# Editing a nanobody against a Bacteroidota cupin type-2 domain-containing protein

Target sequence: MNFKDIHTNEKDLETKILFTPNDGKAIAIRLANQAILKEHITTVPAFLICISGETLYEDEQGKSILLKNGDFTSIEPNVKHWLKAISESHLLLLK

Starting nanobody, numbered sequentially: DVQLQASGGGSVQAGGSLRLSCVASQNITTFITLGWYRQVPGSQRERVALIFSGYINYAGSVEGRFTISRDNAKNSIYLQMNNLKPEDSAVYYCRAFNGNQYWGQGTQVTVSS

Co-folded model of the target and the binder:
Amino acid sequence: MNFKDIHTNEKDLETKILFTPNDGKAIAIRLANQAILKEHITTVPAFLICISGETLYEDEQGKSILLKNGDFTSIEPNVKHWLKAISESHLLLLK
Amino acid sequence: DVQLQASGGGSVQAGGSLRLSCVASQNITTFITLGWYRQVPGSQRERVALIFSGYINYAGSVEGRFTISRDNAKNSIYLQMNNLKPEDSAVYYCRAFNGNQYWGQGTQVTVSS
């Protein structure tokens, strides 16, 4: 899912709630080219946004997403997941 | 269209071994992730072993007993399963990912005590 694709484009101002954090944290993540964020869980729902670069998100239940500029995904609590930067990436995590 | 053909399942006694094979219809070097998942009826599919960018990722329950490998010349990936346990009984699916997901039809593994 990409930010540019979530609106109907019928009005000059359109808003959509994508995620309501439980913890109220916004975390900036930088992954160097080819870097791996090793397998981890979150105990609360989280929302991951790719700001720049190209990063693989995968989880143990078979979800896989190649995140590019403006792409986002939810992260299910207590499901093991990992990230692999295909190129240097900057991501935003909301939880 | 990518097709994946999984084989090598069967019935085995606990402590035994099986080797699963998966042959792709296309060059497997074009995929970001290759590997195996398994599913027991009524349960969620779970990751068993994955290869991505020279890294291998195993489920904790199979680490040390299972070995994933690939043969690029044969467009194949393999899962060597040693010291099999009844809890390893499942349908095993091979999977390839390149931005799209491709799944094999599965092969049944049954481990009797």
């Amino acid at each position: 899912m990409n930010f540019k694709d979530i609106h109907t484009n019928e009005k000059d101002l359109e808003t959509k709630i994508l995620f309501t954090p439980n913890d109220g944290k916004a975390i900036a993540i930088r992954l160097a080219n080819q870097a791996i964020l090793k397998e981890h869980i979150t105990t609360v729902p989280a929302f991951l946004i790719c700001i720049s670069g190209e990063t693989l998100y995968e989880d143990e239940q078979g979800k896989s997403i190649l995140l590019k500029n403006g792409d986002f995904t939810s992260i299910e609590p207590n499901v093991k997941h990992w990230l692999k930067a295909i190129s240097e990436s900057h991501l935003l995590l909301l939880k | 269209d990518v097709q994946l053909q999984a084989s090598g399942g069967g019935s085995v006694q606990a402590g035994g071994s099986l080797r699963l094979s998966c042959v792709a219809s296309q060059n497997i070097t074009t995929f970001i992730t290759l590997g195996w998942y398994r599913q027991v009826p009524g349960s969620q599919r779970e990751r068993v072993a994955l290869i991505f960018s020279g890294y291998i990722n195993y489920a904790g329950s199979v680490e040390g007993r299972f070995t994933i490998s690939r043969d690029n010349a044969k467009n194949s990936i393999y899962l060597q399963m040693n010291n099999l346990k009844p809890e390893d009984s499942a349908v095993y699916y091979c999977r390839a990912f390149n931005g799209n997901q491709y799944w094999g039809q599965g092969t049944q593994v049954t481990v009797s005590s």

All structures and binding outcomes here were computed, not measured.

## Design 1: T33->Q/L50->V

The predicted verdict on T33->Q/L50->V was a large loss. In the starting binder, T33 in CDR1 hydrogen-bonded to target E58, and L50 in CDR2 rested against target W82. The variant could not be placed reliably on the target. Glutamine may have been too long, or valine too short to cover the tryptophan. The start remained the parent sequence.

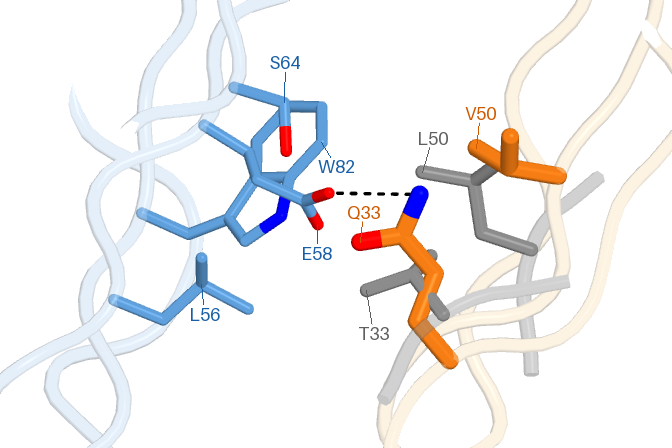
T33->Q/L50->V, with old side chains in gray, new ones in orange, and target L56, E58, S64 and W82 in blue. Only one of the repeated predictions is pictured each time, with dashes for its possible hydrogen bonds; the description keeps to bonds found in a majority of the models.

## Design 2: T33->Y/F52->E

With T33->Y/F52->E, the complex was expected to be far less stable. A bulky ring replaced the small partner of target E58, and a charge replaced the CDR2 phenylalanine that lay against target W82 and K84. Glutamate can pair with lysine, but no dependable pose emerged to show that. Both edits were dropped.

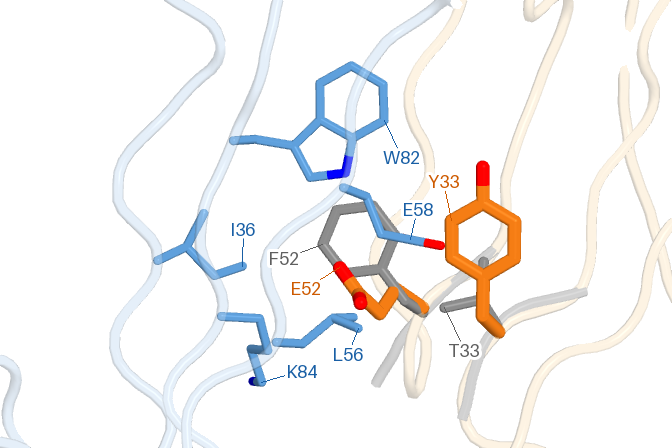
T33->Y/F52->E laid onto the earlier pose, near target E58, W82 and K84.

## Design 3: S53->Y/N57->W/F97->L

Modeling suggested that S53->Y/N57->W/F97->L cost the binder much of its affinity. In CDR2, S53 had touched target K84 and N57 had hydrogen-bonded to target E39, while F97 in CDR3 covered target L56, S64, I65 and L66. Two added rings might have crowded the interface, but with no trustworthy pose the cause stayed open. The parent sequence was unchanged.

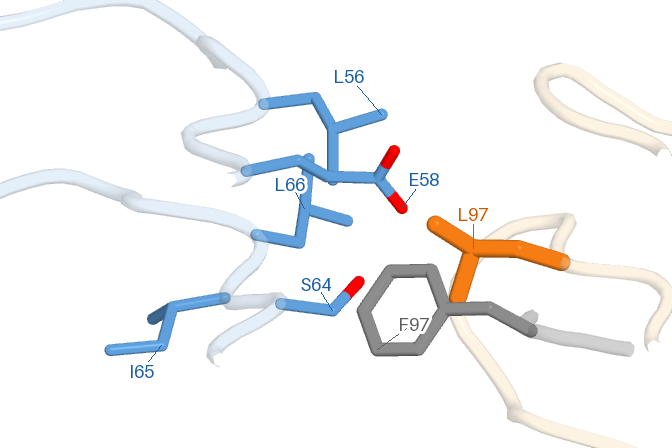
F97->L beside target L56, S64, I65 and L66.

## Design 4: I32->Y/F52->L/F97->S

Predicted binding improved with I32->Y/F52->L/F97->S. In CDR1, I32 had reached only target L66, whereas Y32 spread across L56, L66 and I86, a greasy patch suited to a broad ring. Binder L52 kept target K84 but let go of W82, and S97 traded the phenylalanine's wide contact for a hydrogen bond to target S64.

Framework Y37 also gained a hydrogen bond to the backbone of target D59 and contacts with E60 and Q61. No single edit could be credited, and all three went into the new parent sequence.

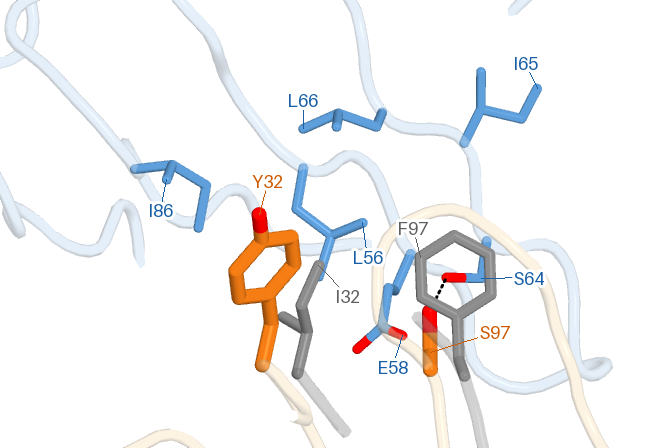
I32->Y and F97->S with target L56, S64, L66 and I86.

## Design 5: Y32->M/R95->N

Y32->M/R95->N was computed to bind far more weakly. Methionine removed the ring from the target's greasy patch, and neutral asparagine could not replace the salt bridge between R95 in CDR3 and target E58. Either might explain the lack of a credible pose. Design 4 stayed the parent sequence.

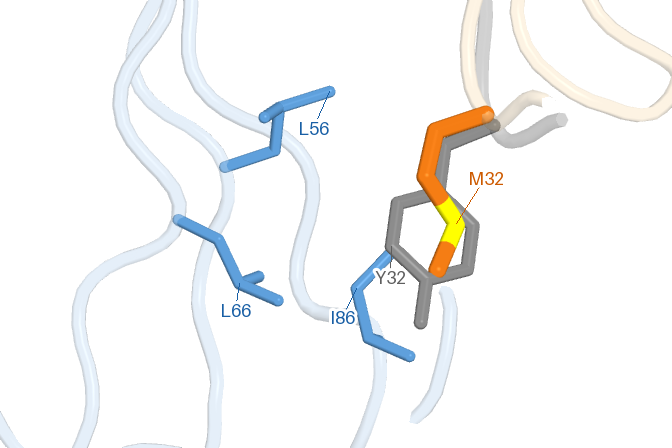
Y32->M next to target L56, L66 and I86.

## Design 6: T33->V/Y55->W

For T33->V/Y55->W, the modeled verdict was a heavy loss. Valine is about threonine's size but lacks the hydroxyl that bonded to target E58. Tryptophan enlarged a CDR2 ring that had leaned on target I36 and K38. The missing hydroxyl was a plausible cause, though the pose was too uncertain to check. Neither edit was kept.

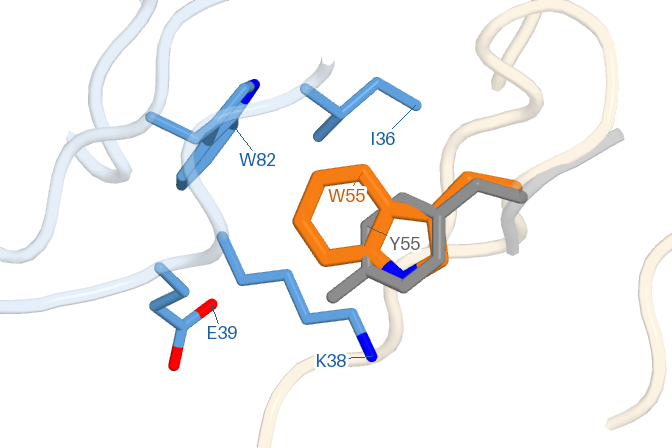
Y55->W near target I36, K38, E39 and W82.

## Design 7: Y32->F/N98->Y

A binder carrying Y32->F/N98->Y was expected to form a much less stable complex, and it had no reliable placement. Phenylalanine retained the ring that had covered target L56, L66 and I86, and N98 in CDR3 had only grazed L66. The old contacts did not explain so large a drop, and the pair was discarded.

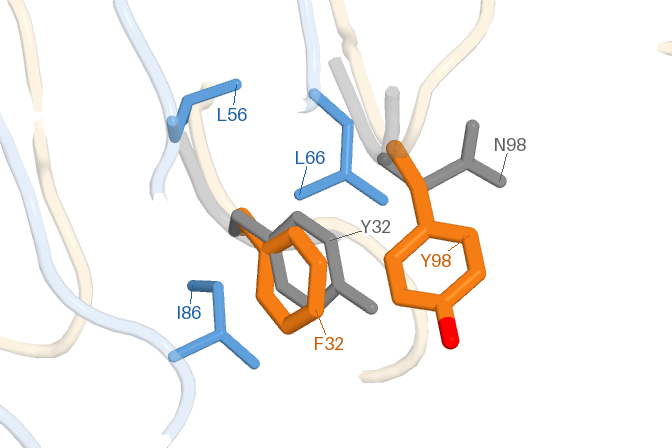
Y32->F/N98->Y with target L56, L66 and I86.

## Design 8: Y32->I/S97->K

Upon Y32->I/S97->K, modeled affinity fell sharply and no convincing pose remained. Isoleucine had been workable at binder position 32 in the start, although alongside F97. Here lysine replaced the serine bonded to target S64, perhaps leaving a charge beside nonpolar target residues just as the tyrosine's coverage disappeared. The parent sequence stood.

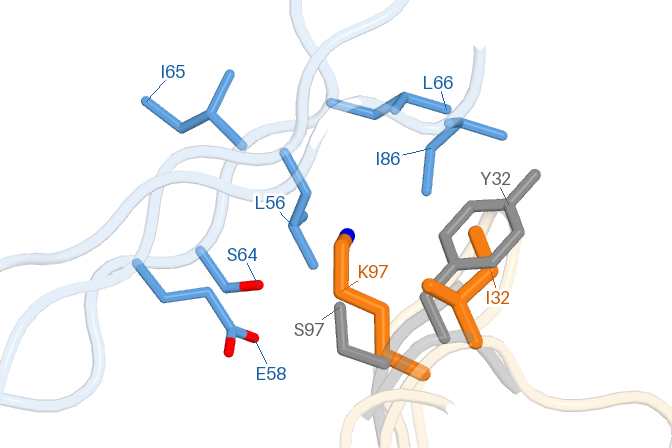
Y32->I/S97->K around target L56, S64, I65, L66 and I86.

## Design 9: T33->R/R95->Y

Predicted binding worsened greatly with T33->R/R95->Y. Both original residues had engaged target E58, one by a hydrogen bond and one by a salt bridge. Moving the positive charge to binder position 33 gave no dependable complex, possibly because two large side chains could not fit around that glutamate. Both edits were set aside.

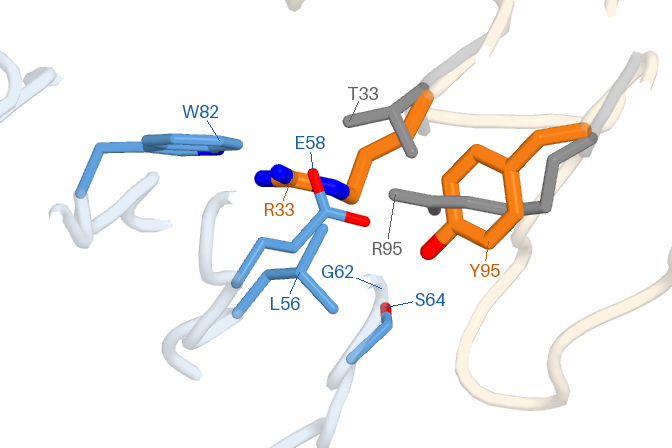
T33->R/R95->Y laid onto the earlier pose, near target E58, G62 and S64.

## Design 10: L52->Y/N57->F

The computation for L52->Y/N57->F gave much weaker binding and no trustworthy pose. Binder L52 had rested on target K84, and N57 by then only brushed target E39 and W82. Since position 52 had already held a ring in the start, suspicion fell somewhat more on the bulk at 57. Design 4 carried on.

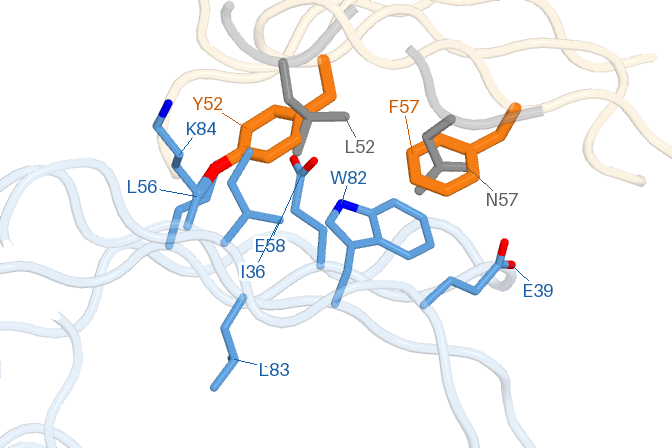
L52->Y/N57->F beside target E39, W82 and K84.

## Design 11: Y32->I/T33->E

Y32->I/T33->E came out as a large predicted loss, with the binder's position unresolved. Isoleucine shrank the side chain over the target's greasy patch, and glutamate put a negative charge where threonine had bonded to target E58. Repulsion was a reasonable guess, and the edits were not retained.

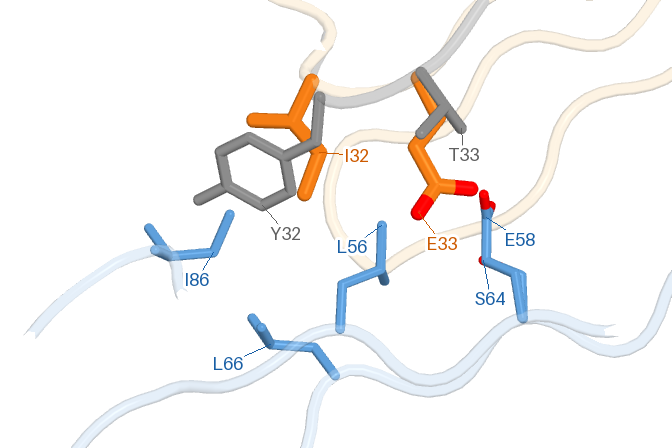
Y32->I/T33->E laid onto the earlier pose, with target L56, E58, L66 and I86.

## Design 12: Y32->T/Y55->R

With Y32->T/Y55->R, the complex was expected to be less stable. Binder T32 still touched target L56 but no longer reached L66 or I86, and R55 kept target I36 while losing K38. Reduced nonpolar coverage probably contributed, and arginine may have been unwelcome near the target's lysines. The parent sequence did not change.

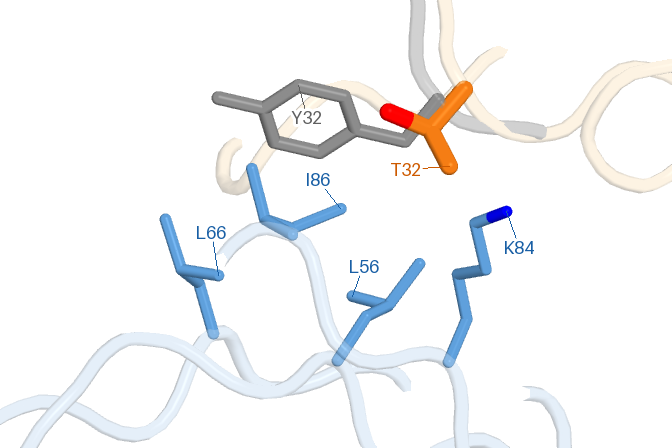
Y32->T with target L56, L66, K84 and I86.

## Design 13: Y32->F/L52->Q

Modeling suggested a steep loss of affinity upon Y32->F/L52->Q, without a credible pose. Glutamine put a polar group where leucine had lain against target K84. Phenylalanine at binder position 32 had now appeared in two poor designs, hinting that the tyrosine hydroxyl mattered, yet no hydrogen bond from it had been seen. Both edits were dropped.

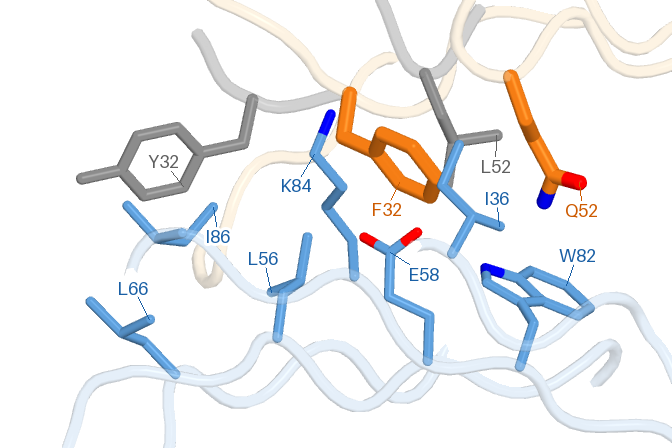
Y32->F/L52->Q among target L56, L66, W82, K84 and I86.

## Design 14: T33->S/R95->K

The predicted binding verdict for T33->S/R95->K was an improvement. Binder S33 kept the hydrogen bond to target E58 with less surrounding contact, and K95 kept the salt bridge to it. Elsewhere, binder Y37 lost its contact with target E60, and Q101 lost a hydrogen bond to the backbone of target G62.

The contacts alone did not explain the gain, though slimmer side chains with the same chemistry may have fitted around E58 more easily. This became the parent sequence.

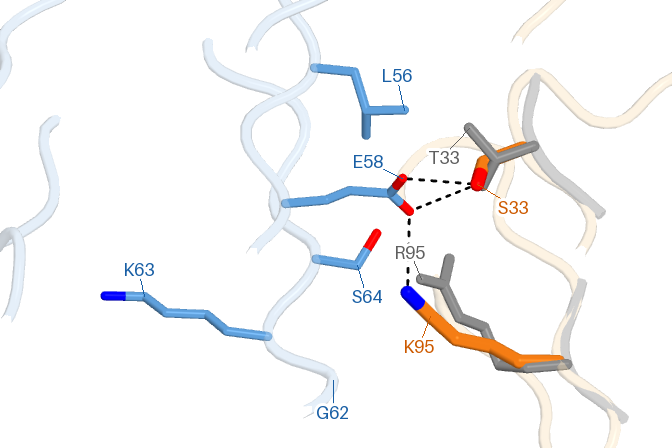
T33->S/R95->K around target E58, G62 and S64.

## Design 15: Y55->D/S97->F

Y55->D/S97->F was computed to bind more tightly. Binder D55 kept target I36, gave up K38 and formed a salt bridge with K84. F97 exchanged serine's hydrogen bond for renewed coverage of target L56, S64, I65 and L66. Charge pairing and nonpolar burial could both have helped.

Neighbors shifted too. Binder L52 swapped its resting contact with target K84 for a backbone hydrogen bond, S53 lost a hydrogen bond to that lysine, and N57 settled against target W82. Binder K95 now bonded to target S64 and the G62 backbone rather than E58, and framework R47 no longer sat close to the like charge of target K80. Both edits were carried forward.

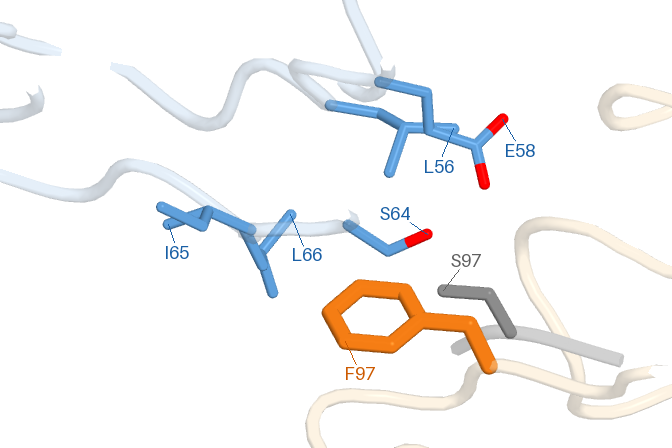
S97->F against target L56, S64, I65 and L66.

## Design 16: S53->K/D55->W

The modeled verdict on S53->K/D55->W was roughly neutral. Like serine, K53 only skimmed target Q34, K84 and I86. W55 gave up the salt bridge to K84 but lay against target I36 and W82. Binder L52 lost its backbone bond and touched target L56, while Y37 and Q101 picked up contacts with target E60 and S64.

The added packing apparently offset the lost polar bonds. Tolerance of W55 here also made T33->V the likelier problem in design 6, although the backgrounds differed. Design 15 remained the parent sequence.

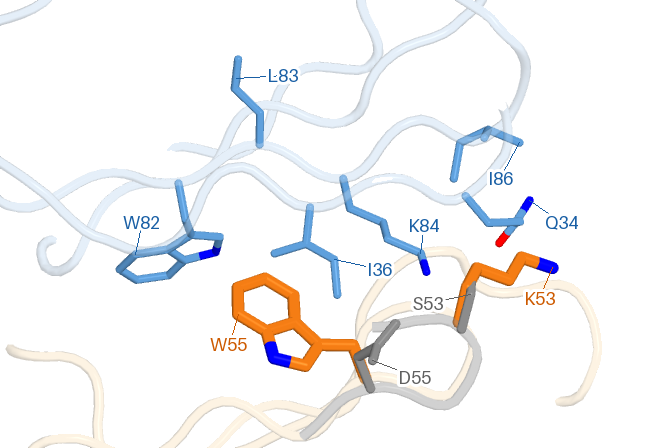
S53->K/D55->W near target Q34, I36, W82, K84 and I86.

## Design 17: Y32->V/S33->D

Given Y32->V/S33->D, the complex was expected to be far less stable, and no reliable pose was found. Valine offered much less surface than the tyrosine touching target L66 and I86. Aspartate replaced the hydroxyl bonded to target E58 with a like charge, a probable source of repulsion. Neither edit survived.

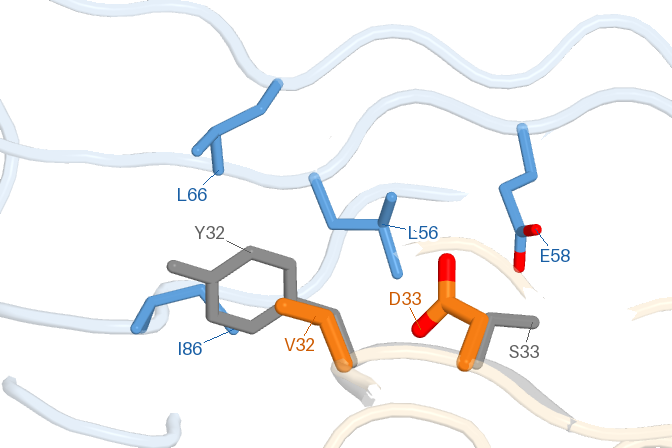
Y32->V/S33->D laid onto the earlier pose, with target E58, L66 and I86.

## Design 18: S53->D/D55->Y/K95->R

Modeling suggested that the binder lost affinity upon S53->D/D55->Y/K95->R. D53 took over the salt bridge to target K84, and Y55 touched target I36, K38 and W82 and bonded to the E39 backbone. R95 kept target S64 and traded the G62 bond for a salt bridge to E58. Binder R47 gained a salt bridge to target E60.

However, binder Y37 lost its hold on target D59 and Q61, and L52 exchanged its backbone bond to K84 for simple contact. Those losses may have outweighed the new salt bridges. The edits were not kept.

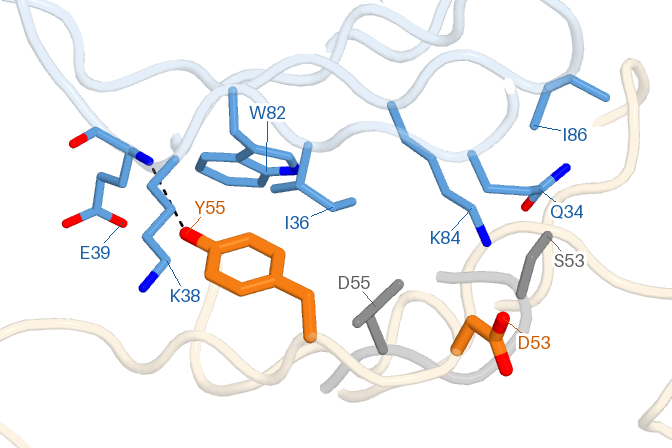
S53->D/D55->Y with target I36, K38, E39, W82 and K84.

## The resulting sequence

Design 15 was the best overall, differing from the start by I32->Y/T33->S/F52->L/Y55->D/R95->K. It was predicted to bind far better than the start, with a moderately confident interface.

Final sequence: DVQLQASGGGSVQAGGSLRLSCVASQNITTFYSLGWYRQVPGSQRERVALILSGDINYAGSVEGRFTISRDNAKNSIYLQMNNLKPEDSAVYYCKAFNGNQYWGQGTQVTVSS

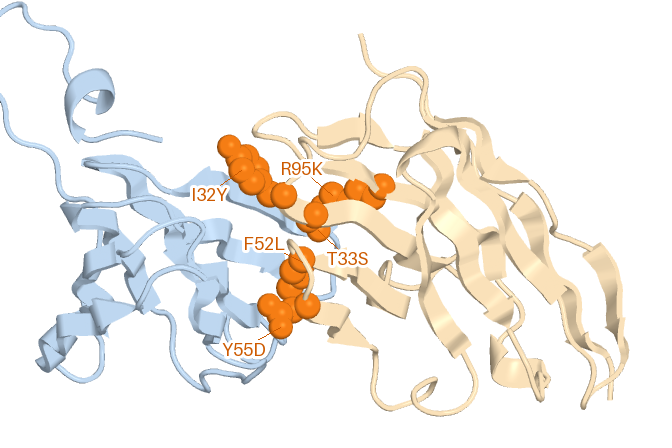
The whole final complex, with the target pale blue, the binder pale orange and side chains that differ from the start as orange spheres.

## What the target wanted from a binder

Because edits always came in groups, these preferences remained inferences. The predictions favored aromatic cover for the target's L56, I65, L66 and I86 surface, supplied by binder Y32 and F97. Every design that replaced Y32 fared worse, whereas serine was workable at 97.

Around target E58 and S64, they favored a small hydroxyl at binder position 33 and a positive side chain at 95, with serine and lysine the best pairing tried. Along target I36, W82 and K84, they favored leucines at binder positions 50 and 52, a modest asparagine at 57, and aspartate at 55, where a large ring could also be tolerated.

The unedited framework carried much of the rest. Binder Y37, Q44, R45 and W103 met the target's D59 to G62 turn, while R47 paired with target E39, bonded backbone to backbone with E60 and lay against W82.

The predictions argued against bulky, acidic or nonpolar residues at binder position 33, losing the charge at 95, polar replacements at 52, and rings at 57. They also gave no reason to add salt bridges at the expense of hydrogen bonds to the target's backbone.